A nanobody against a bacterial HIT family protein

The starting design is a 122-residue nanobody that rests against a bacterial HIT family protein mainly through its CDR1 and CDR3 loops. All structures and outcomes here are model predictions, not experimental results.

Target: MKTFGNFDPRSIVAEDDLFTLIWDKYPVSPGHLLIVVKRPVARFQELTDNERSRLMHWMAWSTDHLYSTLQPKPDGINFGLNDGEAAGQTVGQLHFHMIPRYRGDAPDPRGGVRFVLPERARYW

Starting design: EVQLQASGGGLVQAGGSLRLSCAASGSVFILPSVAWYRQSPGKERELVAKSKVEITTYADSVKGRFTISNDAAKNTVDLQMNSLKPEDTAVYYCNAGVVDYTGGGGDFYDVWGQGTQVTVSS

This is the structural model for those sequences.
């Protein structure tokens, strides 16, 4: 399984016994943040109950952190996980994306995560 | 790319106060960590105060007297120095960890401001 290896210490936002939070090296937007599981597991269903609960905690923490510390302040956040190759998983070690969004960063932001399949995303 | 500009130094009597300010400028960036260091003649540069993710660390010699703060909206890092002593005399330097998004990626580096002299007379 492909993993993240060693992180640049400057990229580490926060960390505990189960997860490391990092600034993404290849950000989609300023403040793009990854919540990376420390155990070498790939799939969401392989997480323990404790890990899933902690992931939710880190998602909430990251939301507050991004809104309180970024300037300009984000106007929204896309949350996402690529679970499996068909969903675009390239690094096998499970990691959850927090992608800050800023008013005007797309000409039409409607659809959001639906655009994982661009030709089918629109419903309007 | 990101630059720091320190200001606020000067001459002050023992027991007095000063506020140092460090302004960051650049295109698109964030400052995950900020710090103040100082250097007295003949000594090595030493950490005075550091703030990273809600954790603040102070040198023992300044605890209770100095307060580091940052203002993300203004991109400034301040050091409030109270109850100053002659041994606080030094050149003070601000330092920041940077995530720089200007090039479309995330570039991680540290940056230093130029020093500002603080002189405390007895």
């Amino acid at each position: 399984m492909k993993t993240f290896g060693n992180f640049d210490p400057r990229s580490i936002v926060a960390e505990d016994d189960l997860f490391t939070l990092i600034w993404d090296k290849y950000p989609v937007s300023p403040g793009h943040l990854l919540i990376v599981v420390k155990r070498p597991v790939a799939r969401f269903q392989e997480l323990t109950d404790n890990e899933r609960s902690r992931l939710m905690h880190w998602m909430a923490w990251s939301t507050d952190h991004l809104y309180s510390t970024l300037q300009p302040k984000p106007d929204g956040i896309n949350f996402g996980l690529n679970d499996g190759e068909a969903a675009g998983q390239t690094v096998g070690q499970l990691h959850f994306h927090m992608i800050p969004r800023y008013r005007g960063d797309a000409p039409d932001p409607r659809g959001g995560v639906r655009f994982v399949l661009p030709e089918r995303a629109r419903y309007w | 790319e990101v630059q720091l500009q320190a200001s606020g130094g000067g001459l002050v009597q023992a027991g007095g106060s000063l506020r140092l300010s460090c302004a960051a400028s650049g295109s698109v960036f964030i400052l995950p960590s900020v710090a103040w260091y100082r250097q007295s003649p003949g000594k090595e540069r030493e950490l005075v105060a550091k703030s990273k993710v809600e954790i603040t660390t102070y040198a023992d010699s300044v605890k209770g007297r100095f307060t580091i703060s940052n203002d993300a909206a203004k991109n400034t890092v301040d050091l409030q120095m109270n109850s100053l002593k002659p041994e606080d005399t030094a050149v003070y330097y601000c330092n920041a960890g940077v995530v720089d998004y200007t090039g479309g990626g995330g570039d991680f580096y540290d940056v230093w401001g130029q020093g500002t002299q603080v002189t405390v007379s007895s």

Numbering runs sequentially along each chain, not by an antibody scheme, and all swaps are in the binder. In CDR1, V28 lies on target P30, I30 on target W23 and L70, and P32 on target W23. In CDR3, V99 also meets target W23, while Y101 covers target P27 and P30 and hydrogen bonds to the backbone of G31. Binder G106 pairs backbones with target K25, F108 lies against target D8, R10, S11 and W23, and D110 forms a salt bridge with target R10. Elsewhere, binder V53 and A72 touch target W61 and T69, respectively.

Design 1 makes V28->F and I30->T, replacing the valine on target P30 and the isoleucine on target W23 and L70. Predicted affinity is far lower, and the start remains the running best. The model cannot place this binder reliably, and neither swap can be blamed alone.

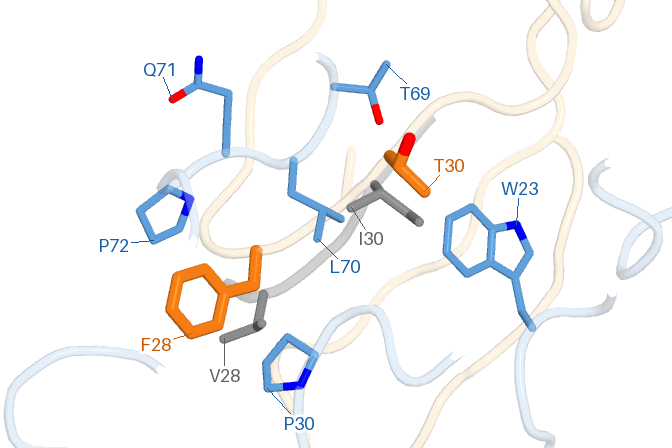
V28->F and I30->T near target W23, P30 and L70, with old side chains gray, new ones orange and target residues blue. These views use one predicted model apiece and draw its polar contacts as dashes; the text counts only contacts that most of the models share.

Design 2 pairs F29->Y with Y101->W. The phenylalanine only grazes target Q71, while the tyrosine contacts target P27, P30 and G31. The pair is predicted to diminish binding greatly and is dropped. No dependable pose emerges to show why.

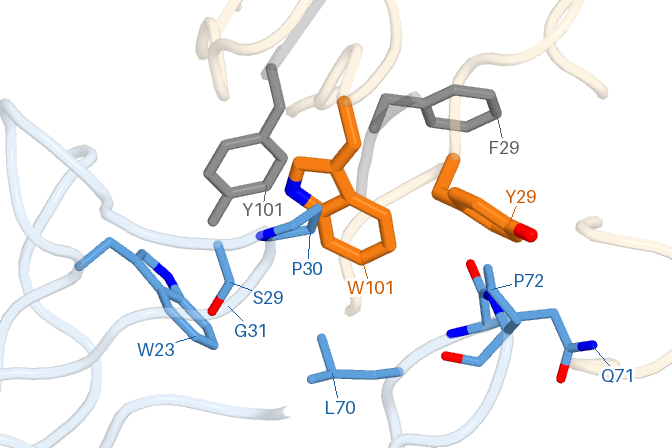
F29->Y and Y101->W laid onto the earlier pose, near target W23, P30, G31 and Q71.

Design 3 makes F29->Y alone, at the residue grazing target Q71. Again predicted affinity is far lower and the placement uncertain, so the start stays. An added hydroxyl is enough to do harm in this background, which so faint a contact does not explain.

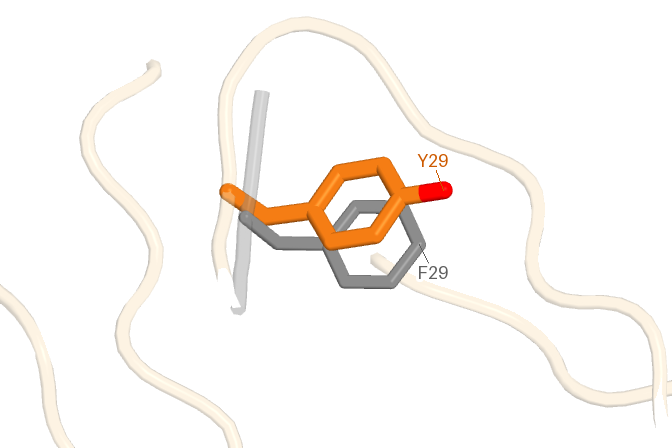
F29->Y, with no target residue close enough to be drawn.

Design 4 combines V28->F and Y101->W, whose old side chains share target P30. Predicted affinity is higher, and this becomes the running best. F28 reaches target P30, P72 and Y102. W101 gives up the tyrosine's hydrogen bond but spreads over target W23, P27, P30, G31 and L70. Binder F29 now packs against target Q71 and pairs backbones with it, I30 trades target L70 for T69, and binder P32 and V53 lose their contacts. Larger rings probably suit this proline-rich surface, since aromatic faces stack well on prolines, but the swaps share the credit.

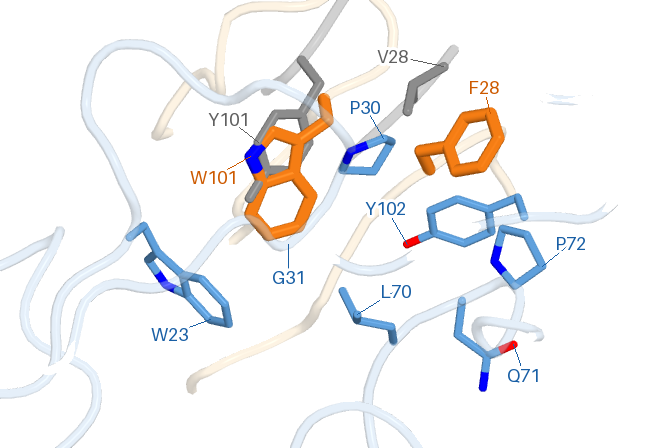
V28->F and Y101->W among target W23, P30, L70, P72 and Y102.

Design 5 makes K52->R, W101->F and T102->K. Of the old residues, only the tryptophan has steady contacts, on the patch around target W23 and P30. These swaps are predicted to diminish binding sharply and are discarded. The binder finds no clear position. A smaller ring at 101 may cover too little, though the other swaps could contribute.

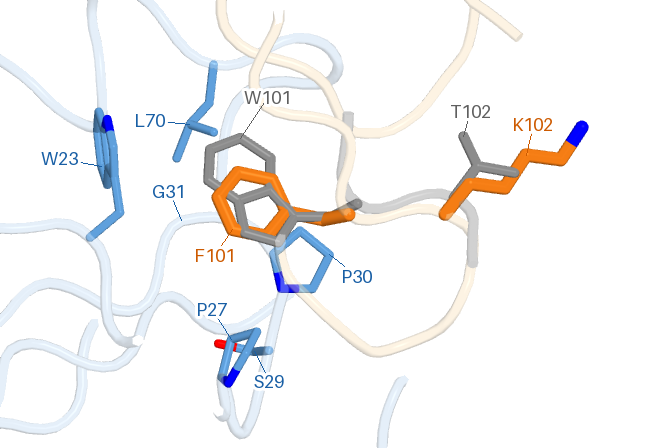
W101->F and T102->K near target W23, P27, P30 and L70.

Design 6 makes I30->T, where the isoleucine touches target W23 and T69. The swap is predicted to boost binding and joins the running best. T30 contacts target W23 and L70 and hydrogen bonds to the backbone of T69. Threonine probably fits because it offers a hydroxyl while keeping a methyl for packing. The same swap was part of design 1, which lacked W101, so its setting appears to matter.

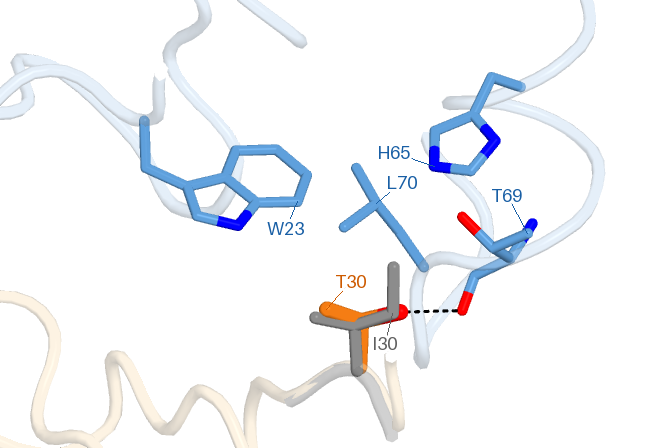
I30->T beside target W23, H65, T69 and L70.

Design 7 brings S27->A, F29->Y and G106->I. The serine brushes target Q71 and P72, the phenylalanine holds target Q71, and the glycine by now has no stable contact. Predicted affinity is higher, and all three swaps are carried forward. A27 and Y29 keep the old contacts, while I106 gains packing against target W23 and K25. That added nonpolar contact is a plausible cause, though it is not isolated. Notice that Y29, harmful in the starting design, is tolerated here.

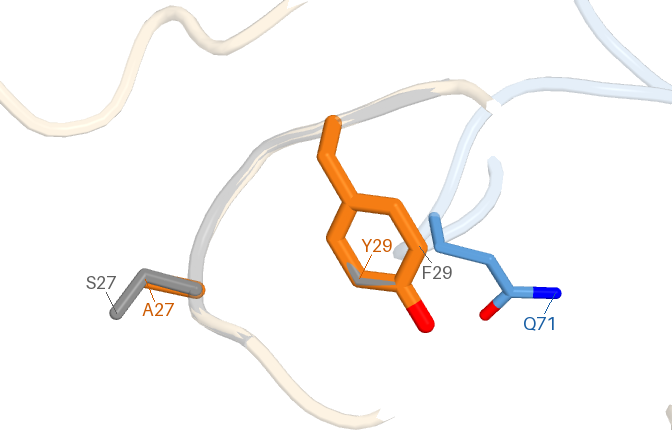
S27->A and F29->Y near target Q71.

Design 8 makes I106->R and F108->N. The isoleucine lies on target W23 and K25, the phenylalanine on target R10 and S11. With predicted affinity lower, the running best stands. R106 touches target S11 and W23, and N108 keeps only target R10. Polar side chains probably cover this surface less well than the hydrophobic pair.

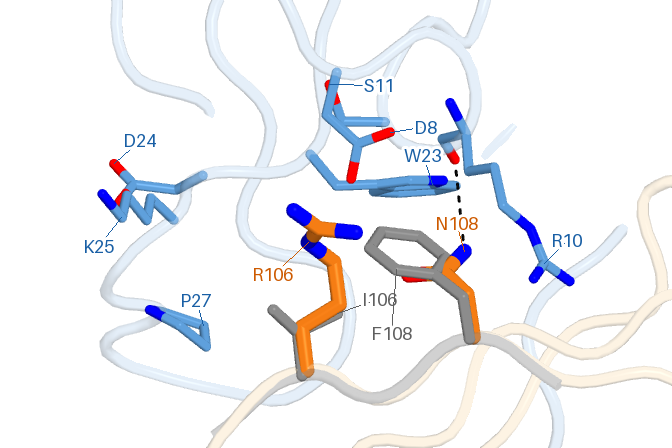
I106->R and F108->N near target R10, S11, W23 and K25.

Design 9 makes F28->L, replacing the ring that meets target P30, P72 and Y102. This is predicted to diminish binding, so F28 stays. Leucine keeps both prolines but loses target Y102, suggesting that the position needs an aromatic ring's reach as well as hydrophobicity.

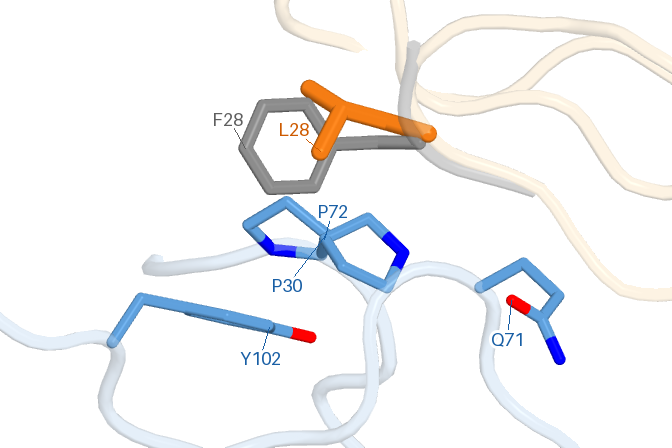
F28->L beside target P30, Q71, P72 and Y102.

Design 10 combines F28->Y, Y29->V and V99->K. F28 sits on target P30, P72 and Y102, Y29 on target Q71, and V99 on target W23. Predicted affinity is much lower, and nothing is kept. Y28 retains the packing and takes over the backbone bond to target Q71, which V29 hardly reaches. K99 still meets target W23 and bonds to the backbone of R10, but binder T30 loses its bond to target T69. A shifted CDR1, or a positive charge beside target R10, may be responsible.

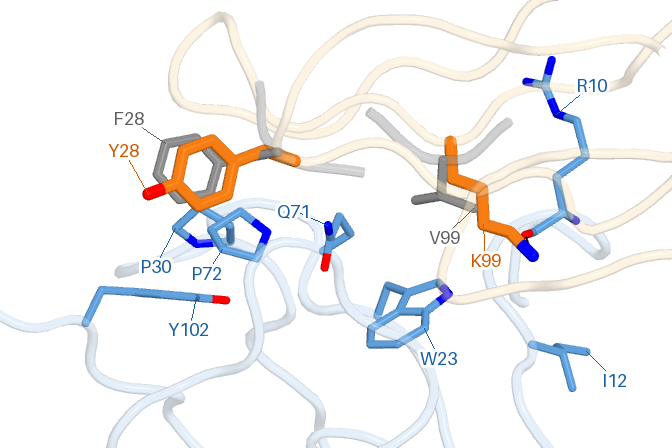
F28->Y and V99->K near target R10, W23, P30, P72 and Y102.

Design 11 makes G104->Y, at a glycine that skims target P27. Predicted affinity is essentially unchanged, and the running best keeps glycine. The tyrosine does pack against target P30, but binder F28 and W101 already touch that proline, perhaps leaving little to gain.

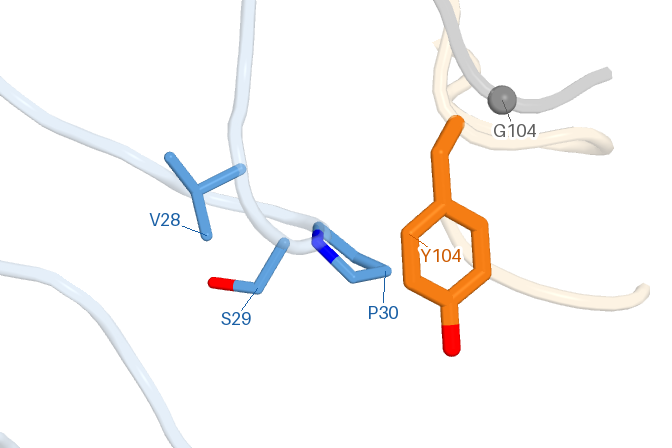
G104->Y beside target V28, S29 and P30.

Design 12 makes Y29->H, G105->F and F108->I. Y29 holds target Q71, G105 just reaches target P27, and F108 covers target R10 and S11. The set is predicted to diminish binding severely and is dropped. H29 keeps the backbone bond but packs against target P30, while binder F28 leaves target P30, P72 and Y102 for Q71. F105 adds little contact, and I108 retains the packing, with its backbone bonding to target R10. The displacement of F28 is a likely cost, showing how swaps can disturb an unedited neighbor.

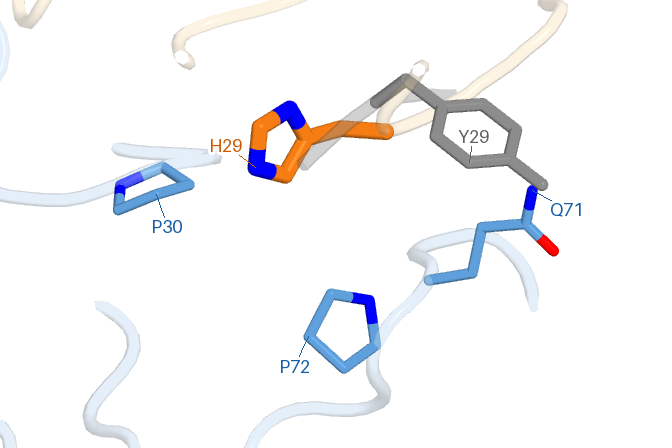
Y29->H near target P30, Q71 and P72.

Design 13 pairs W101->I with G105->L. The tryptophan spans target W23, P27, P30, G31 and L70, and the glycine grazes P27. Far lower predicted affinity leaves the running best in place. I101 touches only target P30, and L105 finds target Y26. As in design 5, losing the broad indole ring is the probable cause, though other swaps accompany it both times.

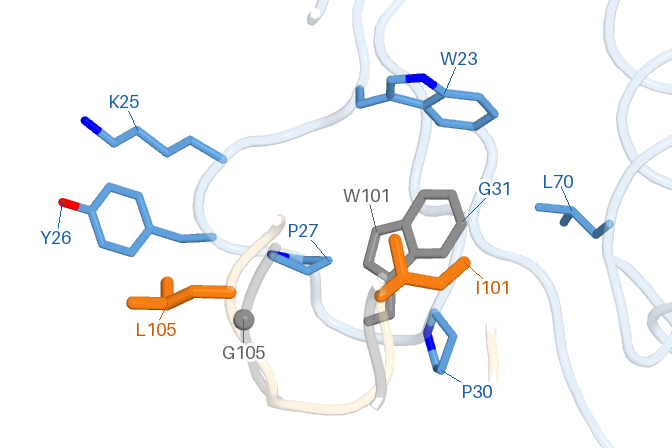
W101->I and G105->L near target W23, Y26, P27, P30 and L70.

Design 14 makes Y29->N and G105->I, changing the tyrosine on target Q71 and the glycine near target P27. Together they are predicted to diminish binding greatly, and neither is kept. Without a trustworthy pose, contacts cannot explain the loss.

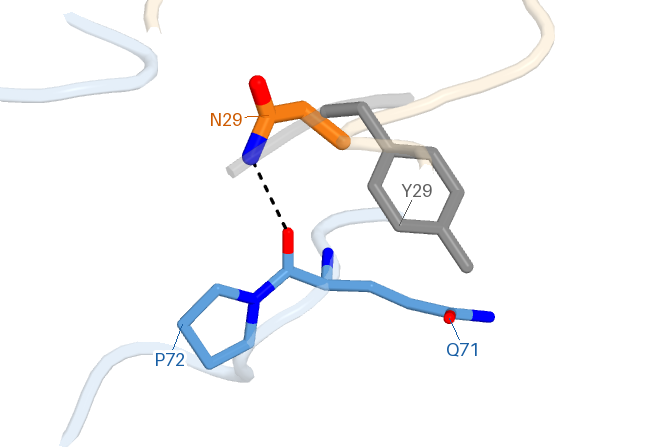
Y29->N beside target Q71 and P72.

Design 15 makes Y29->P, G105->P and F108->Y, at residues facing target Q71, P27, and R10 with S11, respectively. Predicted affinity is far lower, and the running best holds. The model settles on no clear arrangement. Proline lacks a backbone NH and restricts loop shape, so it may disrupt the pairing with target Q71 or distort CDR3.

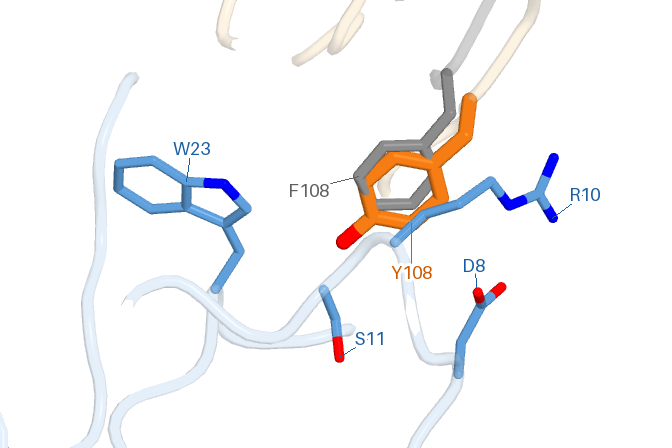
F108->Y near target D8, R10, S11 and W23.

Design 16 makes Y29->Q and V99->I, where the old side chains rest on target Q71 and W23, respectively. The pair is predicted to diminish binding and is set aside. I99 still meets target W23, and Q29 keeps the backbone bond to target Q71 but no longer packs there. That lost packing may account for the drop, although the bulkier isoleucine could also matter.

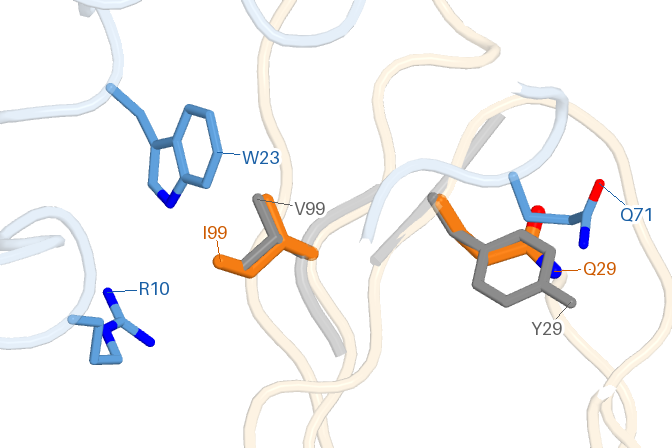
Y29->Q and V99->I near target R10, W23 and Q71.

The overall best is design 7, carrying S27->A, V28->F, F29->Y, I30->T, Y101->W and G106->I. Its predicted affinity is far higher than the start's, and its interface is modelled with confidence.

Final design: EVQLQASGGGLVQAGGSLRLSCAASGAFYTLPSVAWYRQSPGKERELVAKSKVEITTYADSVKGRFTISNDAAKNTVDLQMNSLKPEDTAVYYCNAGVVDWTGGGIDFYDVWGQGTQVTVSS

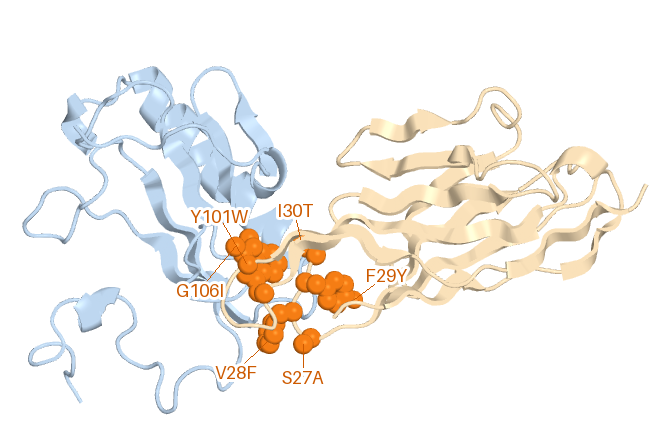
The final complex, with the target pale blue, the binder pale orange and side chains that differ from the start as orange spheres.

The predictions favor broad aromatic cover of the target's prolines and W23: tryptophan at binder position 101, and phenylalanine at 28 to reach target P30, P72 and Y102. They favor a CDR1 fastened to the target backbone, with an aromatic residue at 29 against target Q71 and threonine at 30 bonding to target T69. In CDR3 they favor hydrophobic side chains, with V99 and I106 on target W23 and F108 on target R10 and S11.

They disfavor a smaller side chain at binder position 28 and, judging from combined swaps, smaller ones at 101, positive charges at 99 or 106, and asparagine at 108. Every design that replaces Y29 or G105 also has lower predicted affinity, though neither is replaced alone. Context matters too, since Y29 and T30 appear in improved designs only once F28 and W101 are both in place.